Substitutions in a minibinder against ATP synthase subunit delta

The starting design was a helical minibinder of 76 residues, modelled against ATP synthase subunit delta from the Microgenomates group. All structures and changes in binding described here came from computation, and none was measured.

Target sequence: MSVQSEDKVESIVVKIISSLNDQERILLLPRIIRKLQRYLEMYGNQGEIISAIPLEKEFIEKIEQSLEERLKEKVILNNKIDKKIIGGFIIKFRDIIIDQSLKRQLTEIKQKAYET

Starting design: MSEEEKLKSIVKLLSKLSVDEIAKILNGMKDPMLAFFLMQMLIQYFEERGRKEEAEKMYEEFKKFQRKYADYLILQ

Backbone model:
């Protein structure tokens, strides 16, 4: 399976290169690479962790590791700041949303009666 | 009328204490996720009111809290 996957990758790369003349390789190949990188982000390993206050690298790395174990793929989470969430964080990775925001936790907080 | 407003009232009360006292209370809470929320809200509360030194001290405590409770705060 991995040998067949590598053969397919090589075949596709050869097709891309072969479709370009020498001048096109110089002028277009960097642009083709940038477009492929955008597609990689859409299918790939980058996502967001949204918080009101910047999170520590080590904290984000532990979240990345937890997701990597479950997904068997590299996970990179870029911390975005959005003060509208007030507290907690929200992870968006591919079609997955993990909501650890204040709003989700408030039902549990009411039940614990910390308001006294 | 919201639970959020109740937490803001708690933040206002906690803001009357020193950052060292706040950190002791929040590190002693049974619910680390609630402590996580309150630390973020306190940092923002201090920043909004120009209490820069307290905001910086609270942020340092928030950094320590993240390291200490990371495994509990992480979900899959």
């Amino acid at each position: 399976m991995s040998v067949q996957s590598e053969d397919k990758v090589e075949s596709i790369v050869v097709k891309i290169i072969s479709s370009l003349n020498d001048q096109e390789r110089i002028l277009l190949l960097p642009r083709i690479i940038r477009k492929l990188q955008r597609y990689l982000e859409m299918y790939g390993n980058q996502g967001e962790i949204i918080s009101a206050i910047p999170l520590e690298k080590e904290f984000i790395e532990k979240i990345e590791q937890s997701l990597e174990e479950r997904l068997k793929e590299k996970v990179i989470l870029n911390n975005k700041i959005d003060k509208k969430i007030i507290g907690g964080f929200i992870i968006k990775f591919r079609d997955i949303i993990i909501d650890q925001s204040l709003k989700r936790q408030l039902t549990e907080i009411k039940q614990k009666a910390y308001e006294t | 009328m919201s639970e959020e407003e109740k937490l803001k009232s708690i933040v206002k009360l906690l803001s009357k204490l020193s950052v060292d006292e706040i950190a002791k209370i929040l590190n002693g809470m049974k619910d680390p996720m609630l402590a996580f929320f309150l630390m973020q809200m306190l940092i923002q509360y201090f920043e909004e009111r120009g209490r820069k030194e307290e905001a910086e001290k609270m942020y340092e405590e928030f950094k320590k809290f993240q390291r200490k409770y990371a495994d509990y705060l992480i979900l899959q």

The binder met the target with three helices. Helix 1 touched the target's Ile86, Leu102 and Leu106. Helix 3 lay across the target loop running from Ile86 through Gly87 and Gly88. Helix 4 covered the target's Ile53, Leu55 and Phe59, with salt bridges to its Glu56 and Lys62. Each variant was compared with the best design up to that point, called the parent sequence.

Variant 1. F36M, R67Q and L73I together gave a predicted loss and were dropped. In the parent sequence, Phe36 and Leu73 both rested on the target's Phe59, and Arg67 paired with its Glu56. The variant could not be placed reliably, so its contacts were unknown, although it had plainly given up an aromatic ring and a positive charge.

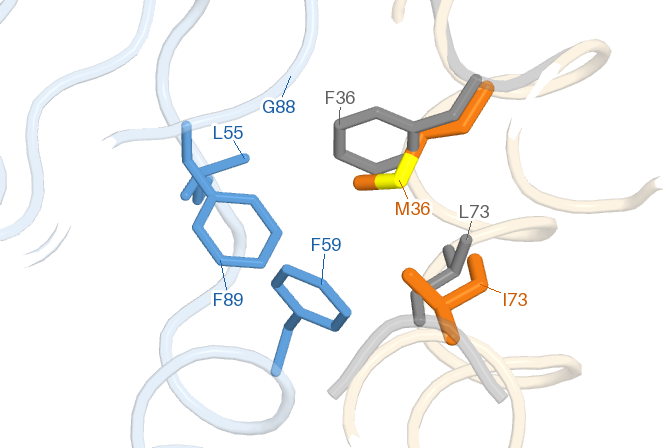
F36M and L73I near the target's Leu55, Phe59, Gly88 and Phe89, with old side chains in gray, new ones in orange and target residues in blue. Dashes in these pictures mark polar contacts in a single prediction; the discussion ignores those that don't recur across predictions.

Variant 2. F62Y scored about level with the parent sequence and was not kept. On helix 4, Phe62 had lain against the target's Ile53 and Leu55. Tyrosine held on to Ile53, lost Leu55 and made a hydrogen bond to the backbone of target Pro54, apparently an even trade.

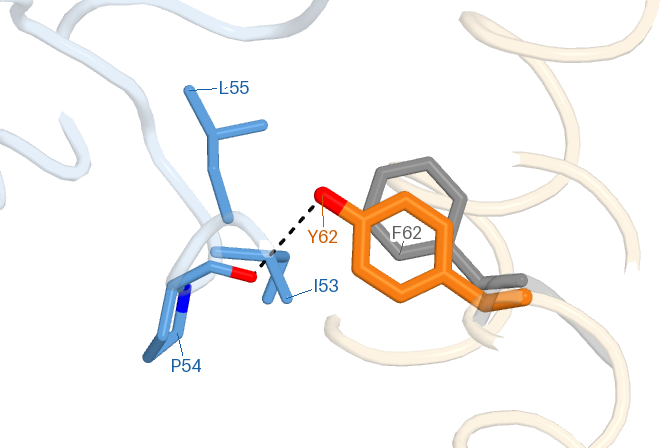
F62Y beside the target's Ile53, Pro54 and Leu55.

Variant 3. K6I, L34F and A70N made the design less likely to bind, by the model, and were discarded. Only Ala70 had touched the target consistently, at Phe59 and Lys62. A larger, polar asparagine may have fitted poorly there, but the variant's position on the target was too uncertain to tell.

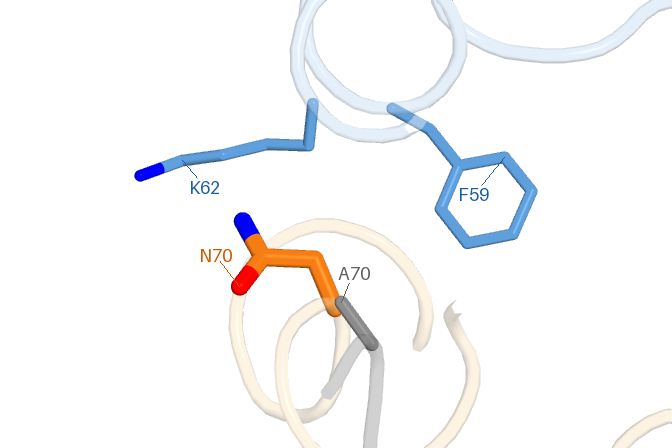
A70N beside the target's Phe59 and Lys62.

Variant 4. With L34V, F36W and Q40H, the design was expected to be a much weaker binder, and the parent sequence stood. No trustworthy arrangement of the complex emerged. The binder's Phe36 and Gln40 had both sat against the target's glycine loop, with Gln40 hydrogen bonded to the Gly88 backbone, and bulkier rings may have crowded that close approach.

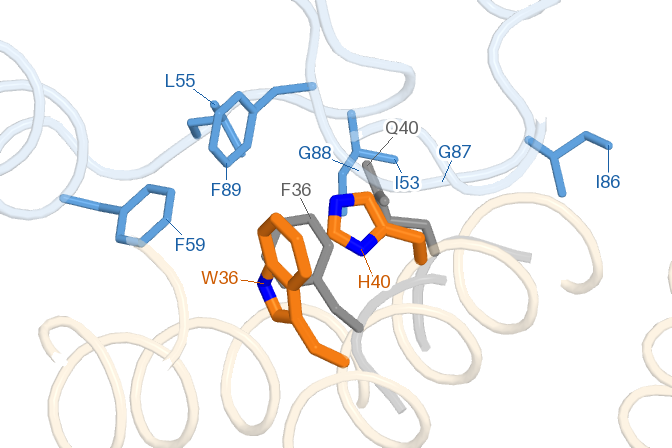
Q40H and F36W among the target's Ile53, Phe59, Gly87, Gly88 and Phe89.

Variant 5. F37I brought a predicted gain and became the parent sequence. On helix 3, Phe37 had touched the target's Gly87, Gly88, Ser101, Leu102 and Gln105. Isoleucine kept Gly87, Leu102 and Gln105, while the binder's Met33 newly reached target Phe89. The smaller, branched side chain probably let the helix settle better, even though it touched less itself.

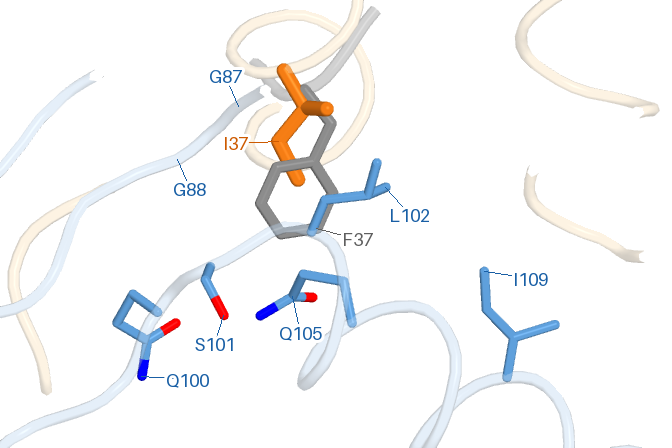
F37I near the target's Gly87, Gly88, Ser101, Leu102 and Gln105.

Variant 6. Q44N left predicted binding essentially unchanged and was not adopted. Gln44, on helix 3, had touched the target's Ile53 and hydrogen bonded to the backbone of its Ile86. The shorter asparagine bonded to target Lys83 instead, so one polar partner seemed to serve about as well as the other.

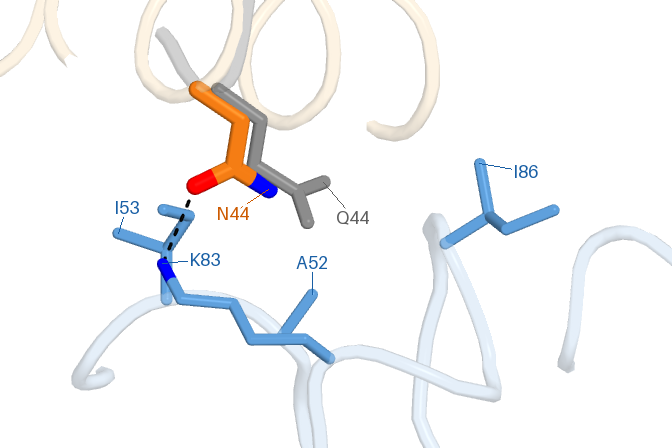
Q44N near the target's Ile53, Lys83 and Ile86.

Variant 7. The pair E4I and L34M scored above the parent sequence, and both were carried forward. Glu4, on helix 1, had only grazed the target's Ile86 and Leu106, whereas isoleucine packed against Ile86. Met34 brushed target Ile109, where leucine had made no lasting contact. Replacing a charge beside a hydrophobic patch was a plausible benefit, but neither substitution was tested alone.

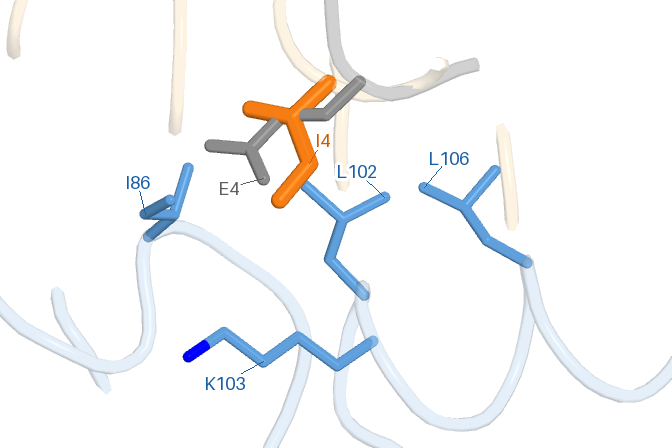
E4I near the target's Ile86, Leu102, Lys103 and Leu106.

Variant 8. A predicted loss followed F36M, E47D and L75F, so none was retained. Met36 still touched the target's Phe59 and Phe89 but no longer its Gly88. Asp47, a carbon shorter than glutamate, lost the salt bridge to target Lys83. Position 75 left the target's Ile98 and Gln100 for a glancing contact with its Ser66 and Arg70. Any of these changes could have contributed.

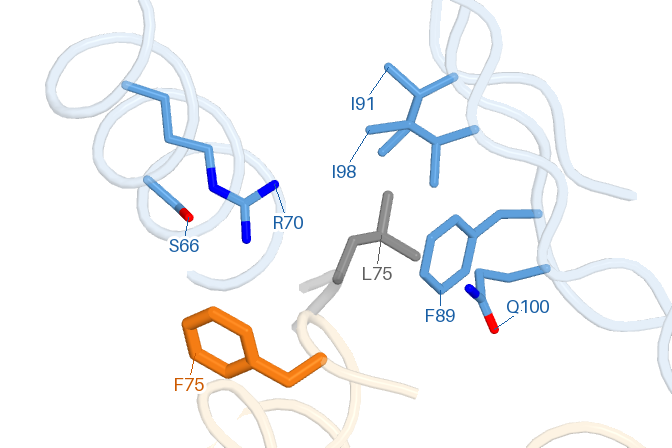
L75F near the target's Ser66, Arg70, Ile98 and Gln100.

Variant 9. E47D, K63P and L73V scored far below the parent sequence and were rejected. The salt bridge to target Lys83 disappeared again, and Val73 lost leucine's contact with target Phe59, only skimming Ile63. Pro63 still touched target Glu56, as lysine had. Proline lacks the backbone hydrogen that a helix needs, however, and may have distorted helix 4.

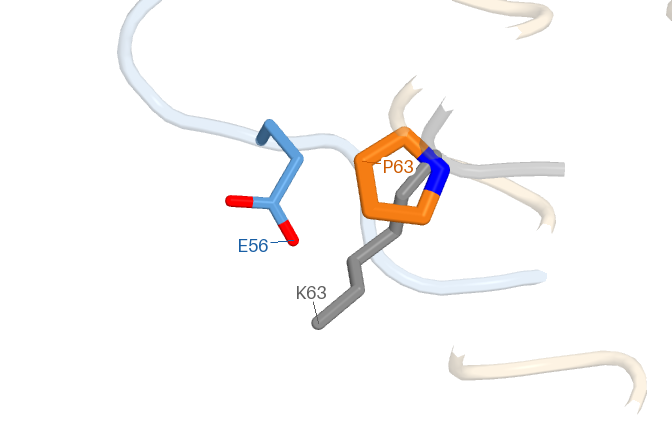
K63P beside the target's Glu56.

Variant 10. Combining K63P with Q76N was expected to give a weaker binder, and the parent sequence stayed. The binder's last residue lost only a faint contact with target Arg70, and Pro63 remained against target Glu56. As in variant 9, the binder's Met33 left target Phe89 and its Ile37 left target Gln105. This shared shift suggested that proline disturbed packing well beyond its own position.

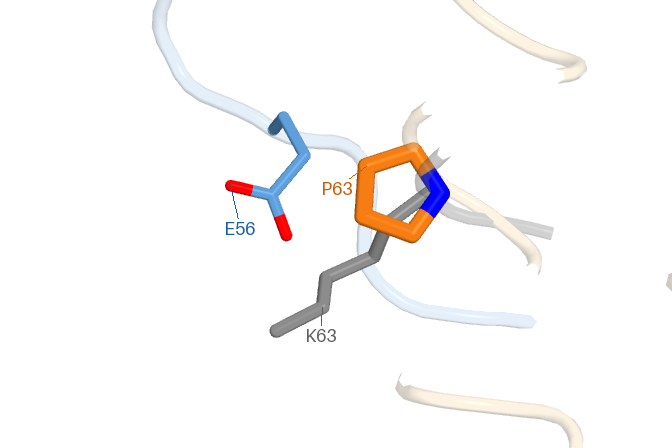
K63P next to the target's Glu56.

Variant 11. R49Q, Y59F and Y72E made the design more likely to bind, by the model, and all entered the parent sequence. Positions 49 and 72 had no regular target contact before or after. Without its hydroxyl, the binder's residue 59 touched target Pro54 as well as Ile53. The binder's Phe36 also reached target Leu55, and its Gln40 packed against target Gly88. Closer nonpolar packing may have helped, though the credit could not be divided.

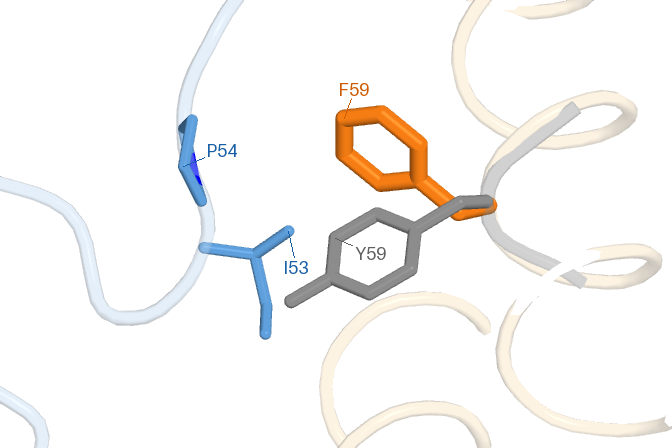
Y59F beside the target's Ile53 and Pro54.

Variant 12. The substitutions M41V, I43Y and Q76D scored below the parent sequence and were set aside. On helix 3, Val41 and Tyr43 kept their predecessors' partners, the target's Ile86 and Ile53 respectively, while Asp76 grazed target Arg70. Elsewhere the binder's Ile4 left target Ile86 and its Glu47 lost target Lys83, although its Asp71 paired with target Lys62. The altered side-chain sizes may have shifted helix 3.

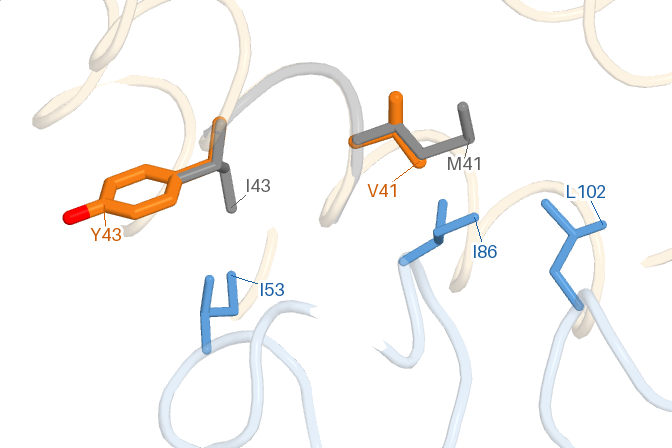
M41V and I43Y near the target's Ile53, Ile86 and Leu102.

Variant 13. I37M, I43M and L75E produced a large predicted loss and went no further. Both methionines touched the same target residues as the isoleucines they replaced, and position 75 stayed clear of the target. The binder's Met33 lost the target's Gln100 and Gln105, and its Ile4 moved from target Ile86 to Leu106. These modest changes did not readily explain so large a drop.

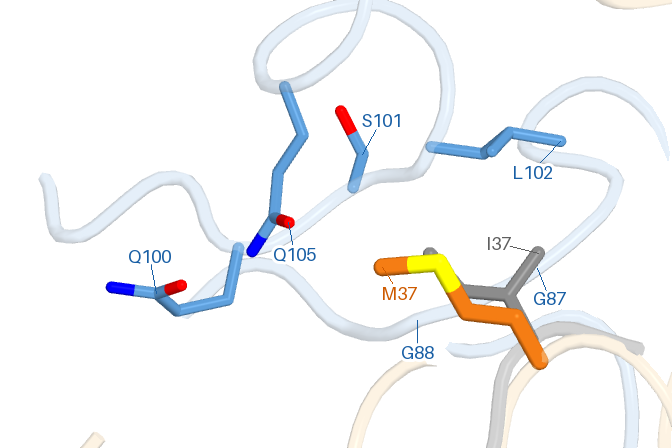
I37M near the target's Gly87, Gly88, Leu102 and Gln105.

Variant 14. Predicted binding barely moved with D31N and L75N, which were not kept. Asn31, in a binder loop, just brushed target Gln105, which aspartate had not steadily reached. Position 75 made no consistent contact with either side chain. Both sites appeared peripheral in this parent sequence.

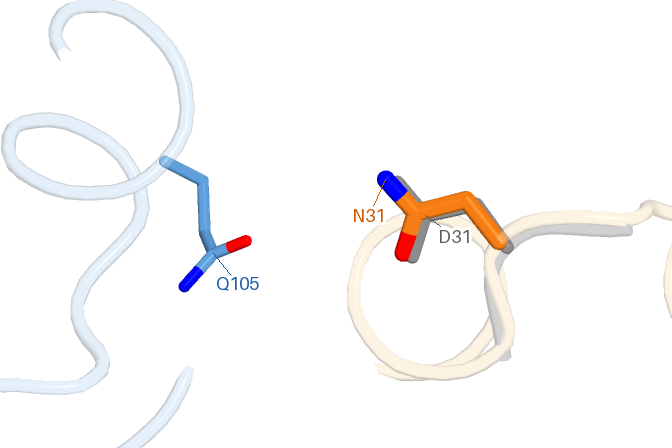
D31N near the target's Gln105.

Variant 15. M33S, Q66E and D71W left the design much less likely to bind, by the model, and were dropped. Met33 had spanned the target's Phe89, Gln100 and Gln105, but serine scarcely reached Gln105. The binder's Ile37 and Gln40 also stopped packing against target Gly88. Glu66 kept glutamine's contacts while placing a negative charge beside target Glu56, and Trp71 leaned more fully on target Lys62. Lost packing and charge repulsion were both possible causes.

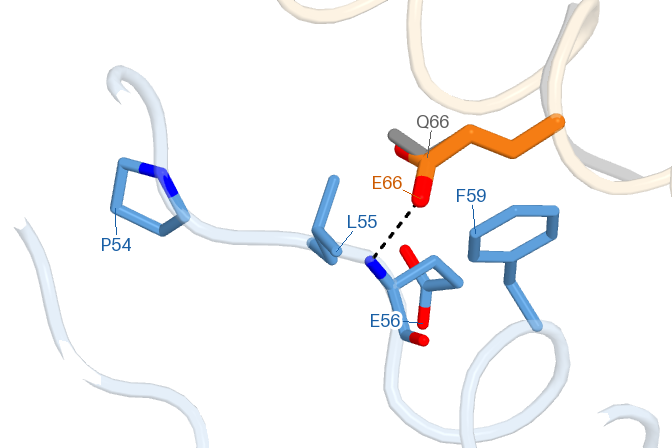
Q66E beside the target's Leu55, Glu56 and Phe59.

Variant 16. E3D with F36S scored well below the parent sequence, and the pair was discarded. Asp3 stayed on target Leu106 and added a salt bridge to target Lys110. Ser36 lost all of phenylalanine's contacts with the target's Leu55, Phe59, Gly88 and Phe89, and the binder's Met33 and Ile37 lost contacts too. Emptying this hydrophobic site was the likelier cause.

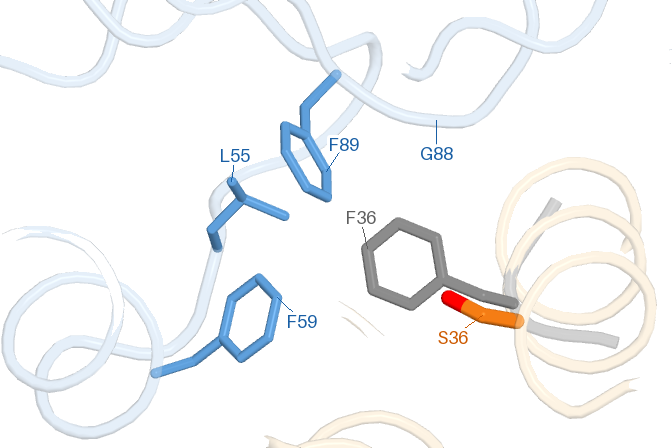
F36S near the target's Leu55, Phe59, Gly88 and Phe89.

Variant 17. The design carrying E47M and Q66N was expected to be a far weaker binder and was not pursued. Uncharged Met47 could not form the salt bridge to target Lys83. Asn66 kept target Phe59 but lost Leu55 and Glu56, including glutamine's hydrogen bond to the Glu56 backbone. New interactions of the binder's Arg67 with the target's Glu58 and Lys62 apparently did not compensate.

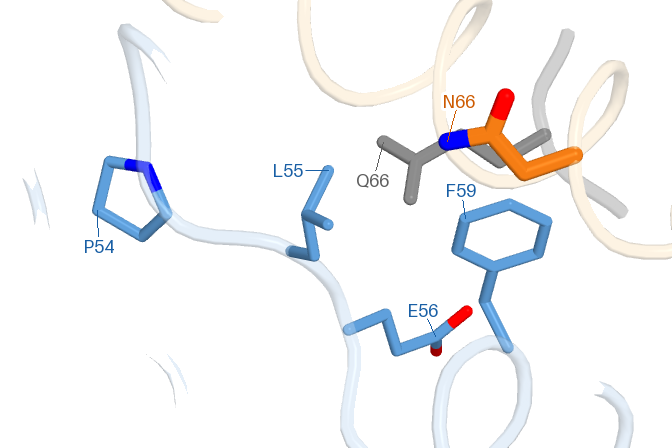
Q66N near the target's Leu55, Glu56 and Phe59.

Variant 18. E3D, L7M and L42F yielded a predicted gain and were taken into the parent sequence. Asp3 again added a salt bridge to target Lys110, and Met7 kept leucine's contacts with the target's Leu102 and Leu106. Position 42 remained out of contact. The binder's Ile4 newly reached the target's Leu102 and Lys103, although its Phe59 left target Pro54. Helix 1 seemed better seated, but no single substitution could be credited.

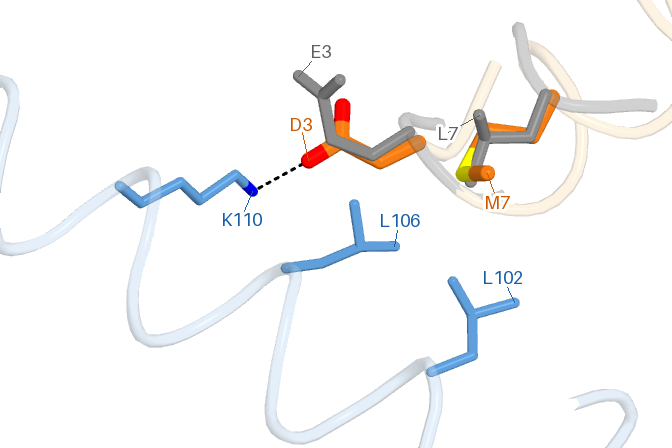
L7M and E3D beside the target's Leu102, Leu106 and Lys110.

Variant 19. Q44L scored about the same as the parent sequence and was not adopted. Leucine gave up the hydrogen bond to the target's Ile86 backbone and packed against its Ile53, Lys83 and Ile86, while the binder's Ile4 lost target Ile86 and Lys103. Together with variant 6, this suggested that the hydrogen bond was replaceable.

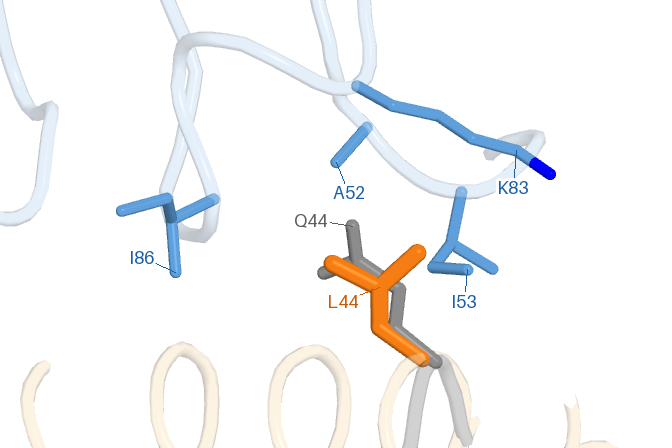
Q44L near the target's Ile53, Lys83 and Ile86.

The best design overall was variant 18, which carried E3D, E4I, L7M, L34M, F37I, L42F, R49Q, Y59F and Y72E. It was expected to be a much stronger binder than the starting design, and its interface was modelled with confidence.

Final design: MSDIEKMKSIVKLLSKLSVDEIAKILNGMKDPMMAFILMQMFIQYFEEQGRKEEAEKMFEEFKKFQRKYADELILQ

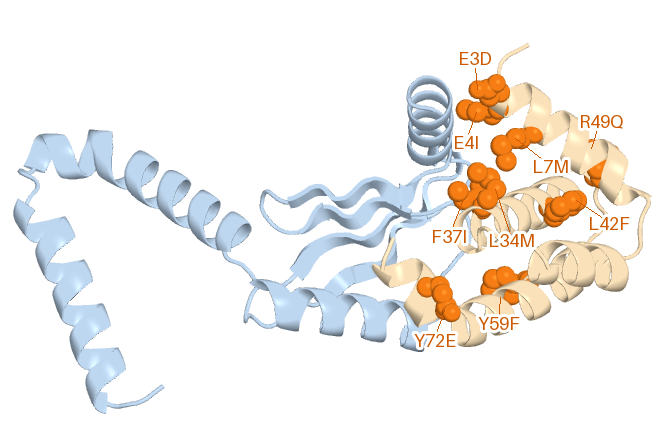
The whole final complex, with the target in pale blue, the binder in pale orange and side chains that differ from the start as orange spheres.

For this target, the predictions favored close hydrophobic packing around the glycine loop, flanked by polar contacts of the right length. On binder helix 3, they favored phenylalanine at 36, against the target's Leu55, Phe59, Gly88 and Phe89. Isoleucine was preferred to phenylalanine at 37, the only gain traced to a single substitution. Met33 supplied a long nonpolar side chain, Gln40 bonded to the target's Gly88 backbone, and Glu47 reached target Lys83. On helix 1, the favored combination placed Ile4 and Met7 on the patch formed by the target's Ile86, Leu102 and Leu106, with Asp3 beside target Lys110. On helix 4, it kept aromatic rings at 59 and 62 against target Ile53, Gln66 and Arg67 at target Glu56, and Ala70 and Leu73 on target Phe59. Binder position 44 tolerated asparagine or leucine, and 62 tolerated tyrosine.

The predictions disfavored variants that replaced the binder's Phe36, Glu47 or Gln66, shrank its Met33, or put proline into helix 4. Each of those substitutions came with others, so their individual costs remained inferences.